The target is excinuclease ABC from Candidatus Pelagibacterales, possibly a single domain.

Target sequence (residues unprefixed): MHFVYLLISSGTKPNTYVGYTNDLFKRVTAHNSGKGAKYTRGRHWILAYYEIFKSKNLALKREHALKKNYKLRKSIKDNYLINL

Starting antibody Fv (heavy chain H:, light chain L:, each numbered sequentially): VH: EVQLQESGPSLVKPSQTLSLTCSVTGDFLRIFHWSWIRKFPGNKLEYMGYISYGGRTKYHPSLKSRISITRDTSKNQYYLQLNSVTTEDTATYYCASYGGEVWGAGTTVTVSS VL: DIVLTQSPATLSVTPGDSVSLSCRASQSVGQALHWYQQKSHESPRLLIKYAMMPASGIPSRFSGSGSGTDFTLSINSVETEDFGMYFCQQAYSRTITFGGGTKLEIK

Predicted starting complex, target first:
Amino acid sequence: MHFVYLLISSGTKPNTYVGYTNDLFKRVTAHNSGKGAKYTRGRHWILAYYEIFKSKNLALKREHALKKNYKLRKSIKDNYLINL
Amino acid sequence: EVQLQESGPSLVKPSQTLSLTCSVTGDFLRIFHWSWIRKFPGNKLEYMGYISYGGRTKYHPSLKSRISITRDTSKNQYYLQLNSVTTEDTATYYCASYGGEVWGAGTTVTVSS
Amino acid sequence: DIVLTQSPATLSVTPGDSVSLSCRASQSVGQALHWYQQKSHESPRLLIKYAMMPASGIPSRFSGSGSGTDFTLSINSVETEDFGMYFCQQAYSRTITFGGGTKLEIK
Repeated sequence: MHFVYLLISSGTKPNTYVGYTNDLFKRVTAHNSGKGAKYTRGRHWILAYYEIFKSKNLALKREHALKKNYKLRKSIKDNYLINL
Repeated sequence: EVQLQESGPSLVKPSQTLSLTCSVTGDFLRIFHWSWIRKFPGNKLEYMGYISYGGRTKYHPSLKSRISITRDTSKNQYYLQLNSVTTEDTATYYCASYGGEVWGAGTTVTVSS
Repeated sequence: DIVLTQSPATLSVTPGDSVSLSCRASQSVGQALHWYQQKSHESPRLLIKYAMMPASGIPSRFSGSGSGTDFTLSINSVETEDFGMYFCQQAYSRTITFGGGTKLEIK
């Protein structure tokens, strides 16, 4: 299985991070242990959104599209924060 | 692959507690948020509540006094308890991922004397 | 609570027709509006999330539009497998709610 996901940082000014993985649990754990991306180091991250794909190529296309769609990422973030 | 399966009684007497189990495959229980949703006779859906991957719960206000959603990550299971049921709680009960990506098959529960 | 009103309640069509299903929210839900299909004896199936984004594996004939209070699910060239119930769901407020549904049936 292939996943495209969005993380939201904890705190008063939450940031978002979009990524791809074939192992969602391992990848989220890596971000929260400082072994993910440079951008995610030093923060606590919450999984707010994910999509499942059978094809890596389709997942990577969706990851790219989600990275470029600020309005959608903001909607996902705002929706998640309201429902905390 | 993520799969969900509801289990529990199909018949519960009024005033008793309805208890259901959702079994979740793999390690996904710890990462995702997990929901209980029911469908009444007449095709009306109600979002009952969810439990977050961190263990926090959020319930529909009309159920808040009667509902409990809990989990056991070591068993890959999460649970619904609905206290003091009436015939109006007769429905098909679904476990599902919070975002609606994966659903169990559903289990029909009848509340009757 | 945010009330979602779906119309029409029943839509009778012939395979090959194109249709639009409406969902109206009692107050703005931004883009936090999702669409589900439920066929007889099946669990609900996520079709569209965040108003316009198809879920994984959904046929291209399904599309969504709208924001705020007024949302549409479109099905281009209905196929026999598409008959069943369609529900909208909002996740904008702290109380998640569903619409009453639209039944898509064969004419």

All structures and binding outcomes here are computed predictions, not measurements.

Trial 1 puts tyrosine in place of both H:Arg56 and H:Ser97, and serine in place of H:Tyr98. The originals only graze Leu84, Tyr50 and the Asn79/Asn83 pair, respectively. Following these replacements, the predicted complex is far less stable, and the starting design remains the incumbent. No reliable pose emerges to explain why.

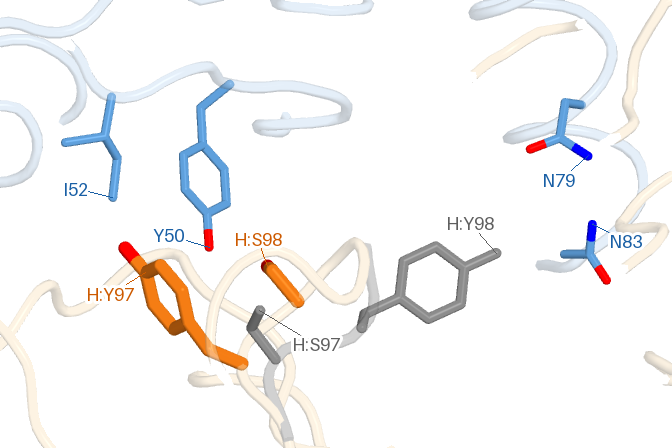
Tyrosine at H:97 and serine at H:98, overlaid on the earlier pose near Tyr50, Asn79 and Asn83, with old side chains gray, new ones orange and target residues blue. Throughout, dashed lines are the polar contacts of just the one model drawn; the text counts only contacts that most of the models share.

Trial 2 tries proline in place of H:Ile31, which rests against Leu24, Phe25 and Leu47, and glycine in place of H:Arg56, near Leu84. With the incumbent as baseline, the pair sharply lowers predicted affinity. The pose is uncertain; proline may distort the loop covering this hydrophobic patch.

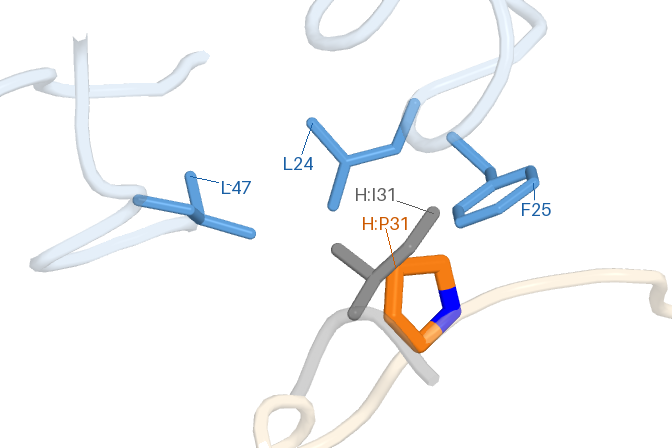
Proline at H:31, with Leu24, Phe25 and Leu47.

Trial 3 puts tryptophan in place of both H:Tyr98, which grazes Asn79 and Asn83, and L:Ile96, which grazes Asn83. The pair registers as a predicted affinity gain and is kept. H:Trp98 lies against Tyr80 and Asn83, L:Trp96 touches and hydrogen-bonds to Asn83, and L:Lys49 gains a salt bridge to Glu51. The larger rings probably fill spare room around Asn83.

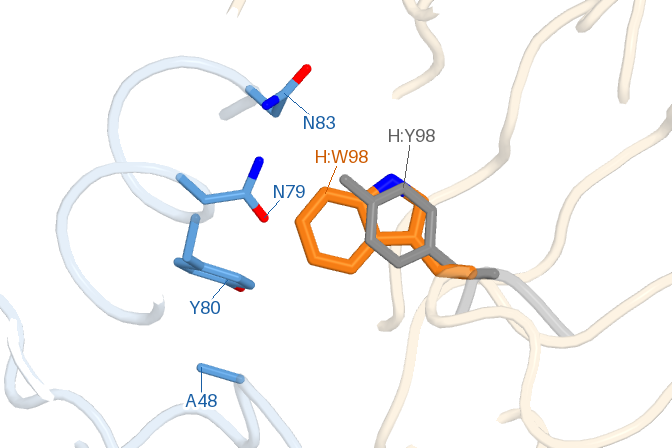
Tryptophan at H:98, with Asn79, Tyr80 and Asn83.

Trial 4 introduces asparagine in place of L:Gln31, tyrosine in place of L:Ala32 and leucine in place of L:Pro54. Glutamine hydrogen-bonds to Ser75, alanine brushes Asn79, and proline's backbone bonds to Arg62. The variant is classed as affinity-enhancing in prediction and becomes the incumbent. Both bonds persist, while L:Tyr32 covers Ser75 and Asn79 and bonds to Ser75's backbone. That coverage may outweigh polar contacts lost elsewhere, including the Glu51 salt bridge.

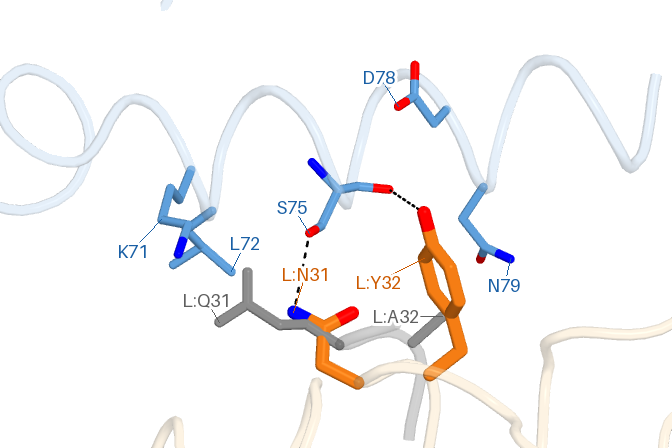
Asparagine at L:31 and tyrosine at L:32, with Ser75 and Asn79.

Trial 5 tests methionine in place of L:Asn31, which hydrogen-bonds to Ser75, and asparagine in place of L:Ser56, which meets Phe53 and Ile52's backbone. These leave the binder's predicted hold looser than the incumbent's. L:Asn56 preserves serine's contacts, but methionine merely leans on Ser75, so the missing hydrogen bond is a plausible cause.

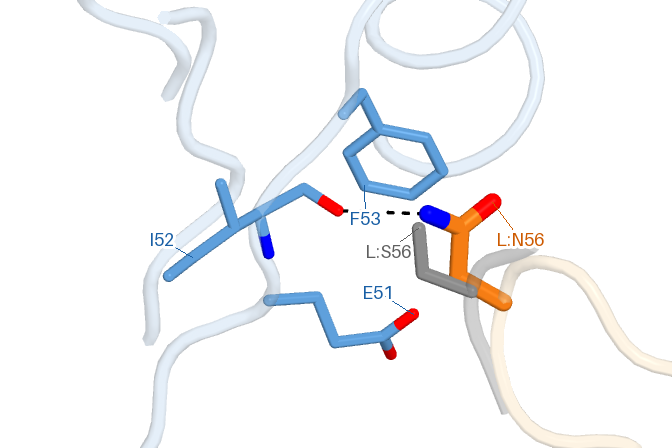
Asparagine at L:56, with Ile52 and Phe53.

Trial 6 combines isoleucine in place of H:Phe28, alanine in place of L:Tyr50 and lysine in place of L:Leu54. Phenylalanine touches Phe3 and Leu24, tyrosine covers Leu72, Ser75 and Ile76, and leucine's backbone bonds to Arg62. As for binding, this variant is predicted to be much looser. No dependable pose results; removing tyrosine's ring may leave a gap against the target helix.

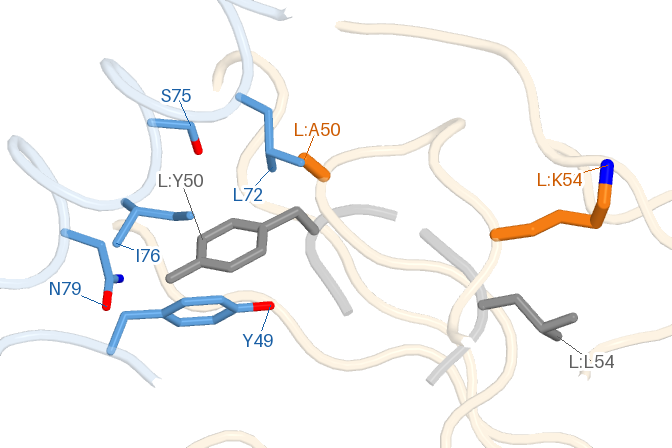
Alanine at L:50 and lysine at L:54, with Leu72, Ser75 and Ile76.

Trial 7 has valine in place of H:Phe32, asparagine in place of H:Lys58 and leucine in place of L:Met53. Phenylalanine contacts Leu47, Ala48 and Tyr50, lysine skims the target's C-terminus, and methionine meets Tyr49, Arg62 and Leu72. Following these replacements, the modelled complex is more stable, and all carry forward. Valine retains Tyr50, leucine retains Arg62 and Leu72, asparagine makes no lasting contact, and H:Phe28 now reaches Tyr50. Less bulk may let neighbours settle closer.

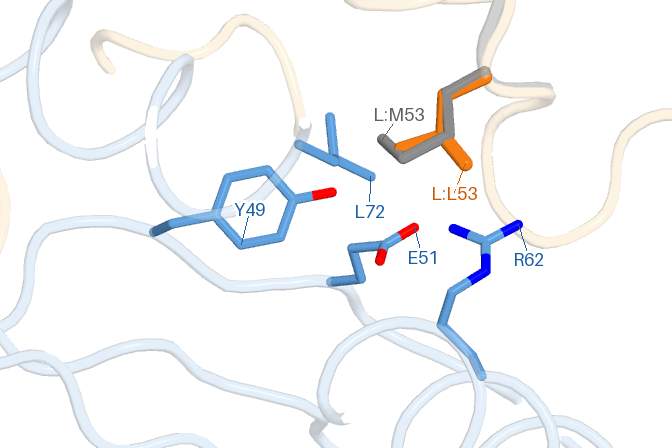
Leucine at L:53, with Tyr49, Arg62 and Leu72.

Trial 8 places valine in place of H:Ile31, aspartate in place of L:Ser56 and methionine in place of L:Arg94. Isoleucine contacts Phe25, Val28 and Leu47; serine and arginine bond to the backbones of Ile52 and Ile82, respectively. Against the incumbent, the set greatly lowers expected affinity. Without a trustworthy pose, reduced packing, added charge and lost hydrogen bonding all remain possible causes.

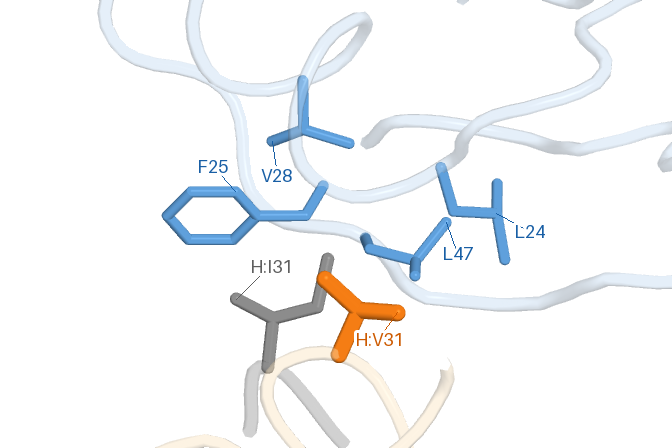
Valine at H:31, with Phe25, Val28 and Leu47.

Trial 9 tries glycine in place of L:Asn31, Ser75's hydrogen-bond partner, and arginine in place of L:Tyr50, which covers Leu72, Ser75 and Ile76. The pair registers as a large predicted affinity loss. The pose is unresolved, but glycine lacks a bonding side chain, and arginine's charge probably suits this largely hydrophobic surface poorly.

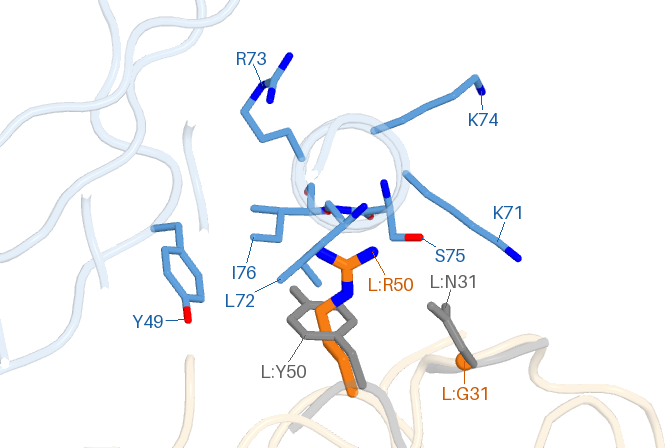
Glycine at L:31 and arginine at L:50, overlaid on the earlier pose near Leu72, Ser75 and Ile76.

Trial 10 puts threonine in place of L:Ala91, whose backbone bonds to Asn79, and glycine in place of L:Tyr92, which brushes Ile82. Prediction classes the variant as affinity-enhancing, making it the incumbent. Threonine hydrogen-bonds to Asn79 and, through its backbone, to Asn83, while glycine only skims Asn79 and Ile82. A small hydroxyl-bearing side chain plausibly suits these amides, though glycine's flexibility may contribute.

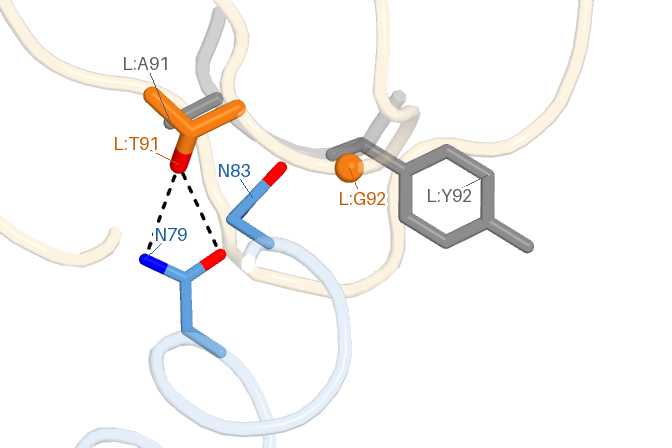
Threonine at L:91 and glycine at L:92, with Asn79 and Asn83.

Trial 11 tests threonine in place of H:Val32, which touches the target's Tyr50, and aspartate in place of L:Tyr50, now against Tyr49, Leu72, Ile76 and Asn79. These leave the predicted hold far looser than the incumbent's. No clear pose forms; burying polar groups, especially a carboxylate, is probably costly here.

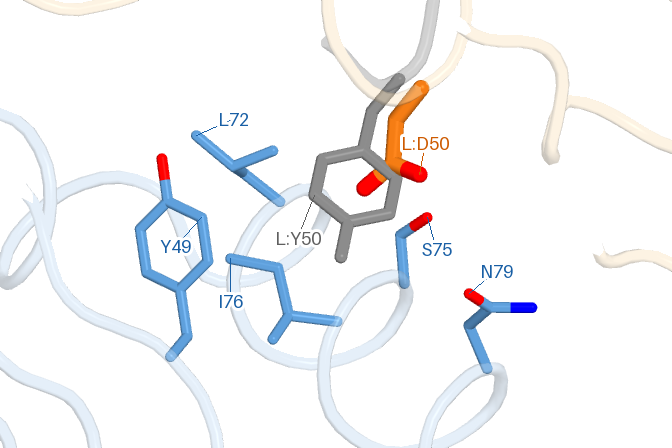
Aspartate at L:50, with Tyr49, Leu72 and Ile76.

Trial 12 brings tyrosine in place of both H:Phe28 and L:Thr91, and phenylalanine in place of L:Leu53. H:Phe28 contacts Phe3, Leu24 and Tyr50, threonine bonds to Asn79 and Asn83, and leucine touches Leu72. For this combination, much looser binding is predicted. H:Tyr28 adds Met1 and Ile52, and L:Phe53 keeps Leu72. L:Tyr91 still meets Asn79 but loses threonine's side-chain bond and the Asn83 bond, while H:His33 loses its bond to Tyr80. Extra bulk may disturb this polar network.

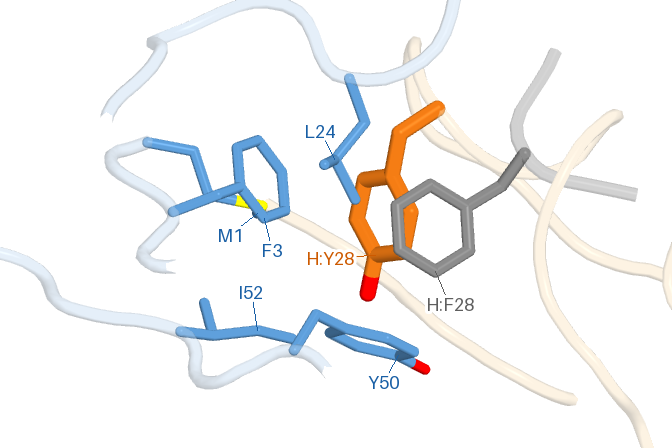
Tyrosine at H:28, with Phe3, Leu24 and Tyr50.

Trial 13 uses tyrosine in place of H:Asp27, isoleucine in place of H:Phe28 and arginine in place of L:Tyr32. Aspartate sits near like-charged Asp23, phenylalanine contacts Phe3, Leu24 and Tyr50, and L:Tyr32 spans Ser75, Asn79 and Ile82. Following these replacements, the computed complex is less stable. H:Tyr27 bonds to Asp23 and touches Met1 and Phe3, but isoleucine has no persistent contact and arginine keeps only Asn79. The lost packing apparently outweighs the gains.

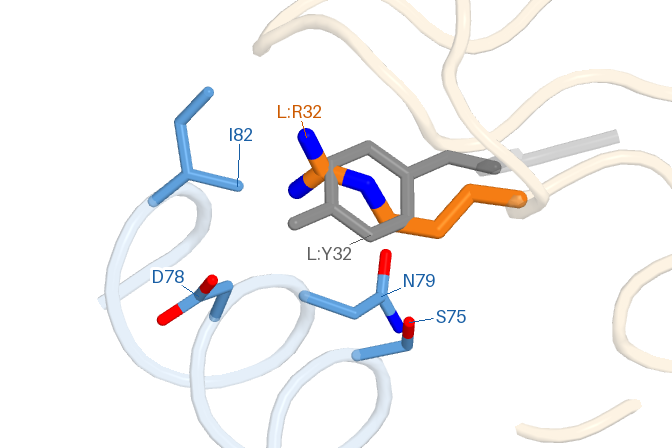
Arginine at L:32, with Ser75, Asn79 and Ile82.

Trial 14 puts leucine in place of both L:Asn31 and L:Thr91, hydrogen-bond partners of Ser75 and Asn79 respectively, and tryptophan in place of L:Leu53, beside Leu72. With the incumbent as baseline, the set lowers predicted affinity. Tryptophan packs broadly and bonds to Tyr49 and Glu51, but L:Leu31 shifts to Lys71 and L:Leu91 retains only a backbone bond to Asn79. Losing the small polar side chains may cost more than tryptophan returns.

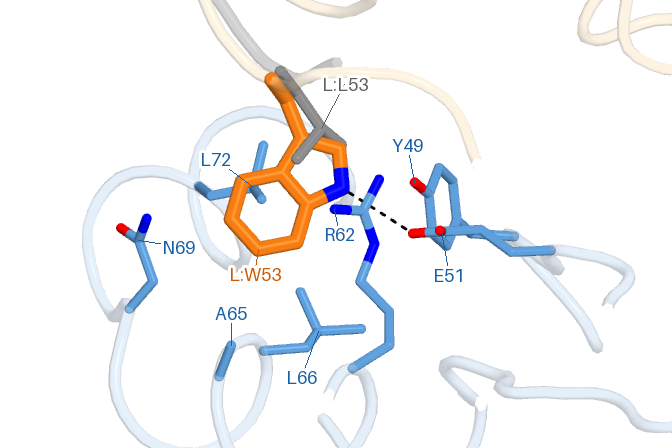
Tryptophan at L:53, with Tyr49, Glu51, Arg62 and Leu72.

Trial 15 combines methionine in place of H:Ser97, tyrosine in place of H:Trp98 and threonine in place of L:Tyr32. Serine grazes Tyr50, tryptophan covers Tyr80 and Asn83, and L:Tyr32 spans Ser75, Asn79 and Ile82. The set registers as a predicted affinity loss. Methionine reaches Tyr50 and Ile52, but H:Tyr98 scarcely meets the target and threonine keeps only Asn79. Thinner coverage of the C-terminal helix is the likely cause.

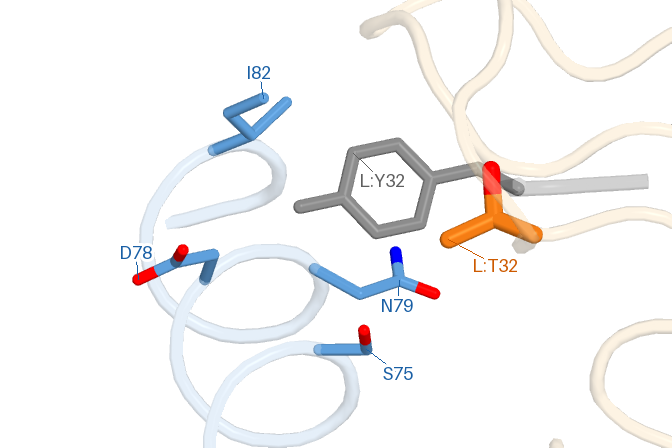
Threonine at L:32, with Ser75, Asn79 and Ile82.

Trial 16 has asparagine in place of H:Asp27, glycine in place of H:Phe28 and leucine in place of L:Gly92. Aspartate neighbours Asp23, phenylalanine contacts Phe3, Leu24 and Tyr50, and L:Gly92 skims Asn79 and Ile82. Prediction classes the variant as strongly affinity-reducing. With no reliable pose, a cavity at H:28 or altered loop geometry at L:92 is only conjecture.

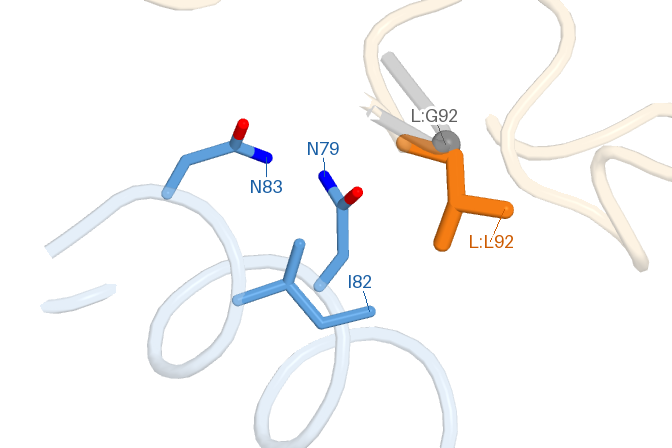
Leucine at L:92, overlaid on the earlier pose near Asn79, Ile82 and Asn83.

Trial 17 tries valine in place of H:Arg30, glutamate in place of L:Leu53 and tyrosine in place of L:Leu54. The originals meet Phe25, Leu72 and, by a backbone bond, Arg62, respectively. The replacements leave the modelled hold looser than the incumbent's. Valine keeps Phe25, and glutamate keeps Leu72 while forming a salt bridge with Arg62, but tyrosine disengages. The bridge may not repay the lost backbone bond and weakened packing elsewhere.

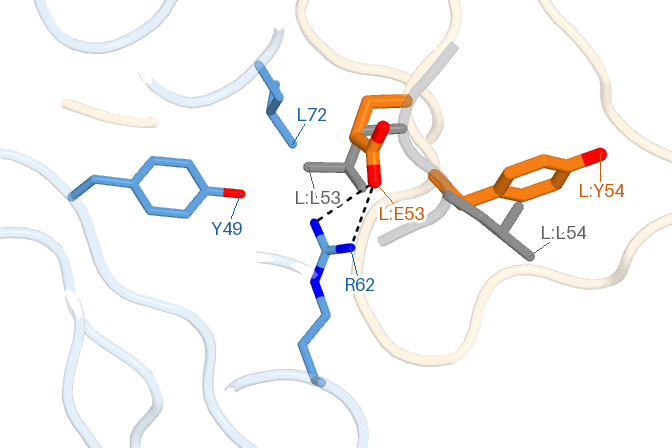
Glutamate at L:53 and tyrosine at L:54, with Arg62 and Leu72.

Trial 18 introduces leucine in place of H:Phe28, lysine in place of L:Gly30 and methionine in place of L:Ala55. Only phenylalanine has stable contacts, with Phe3, Leu24 and Tyr50. For this combination, tighter binding is predicted, and it is kept. Leucine retains just Leu24 and lysine stays free, but methionine lies against Glu51, which also gains a bond from L:Ser56's backbone. Engaging that strand may explain the gain.

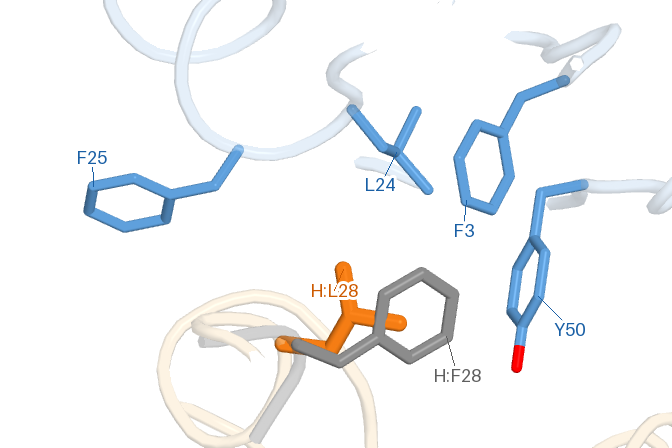
Leucine at H:28, with Phe3, Leu24 and Tyr50.

The best design carries the replacements from trials 3, 4, 7, 10 and 18, and is predicted to bind far better than the starting antibody, with a confidently modelled interface.

Final sequence: VH: EVQLQESGPSLVKPSQTLSLTCSVTGDLLRIVHWSWIRKFPGNKLEYMGYISYGGRTNYHPSLKSRISITRDTSKNQYYLQLNSVTTEDTATYYCASWGGEVWGAGTTVTVSS VL: DIVLTQSPATLSVTPGDSVSLSCRASQSVKNYLHWYQQKSHESPRLLIKYAMLLMSGIPSRFSGSGSGTDFTLSINSVETEDFGMYFCQQTGSRTWTFGGGTKLEIK

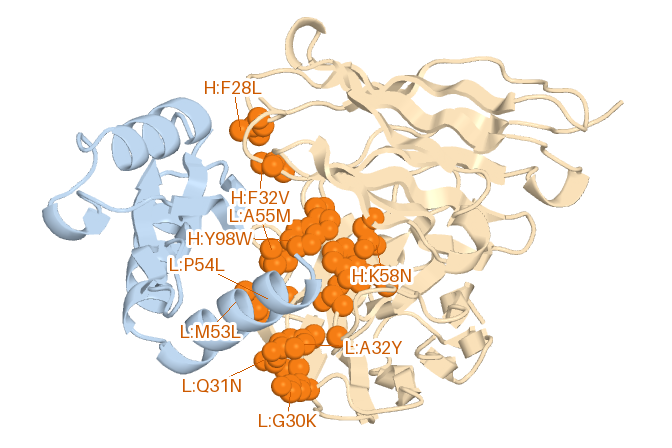
The final complex, with the target pale blue, the binder pale orange and side chains that differ from the start as orange spheres.

No replacement is tested alone, so individual preferences are inferred. The predictions favor aromatic coverage of the target's C-terminal helix: L:Tyr50 on Leu72 and Ile76, L:Tyr32 on Ser75, Asn79 and Ile82, and tryptophans at H:98 and L:96 around Asn83. They also favor small hydrogen-bonding residues alongside, L:Asn31 for Ser75 and L:Thr91 for Asn79. Elsewhere they prefer aliphatic side chains: H:Ile31 on Leu24, Phe25, Val28 and Leu47, H:Leu28 on Leu24, H:Val32 on Tyr50, L:Leu53 on Leu72 and L:Met55 on Glu51. They disfavor small or charged residues at L:50, proline or valine at H:31, bulk at L:91, and giving up the helix's hydrogen bonds or aromatic cover for extra contacts elsewhere.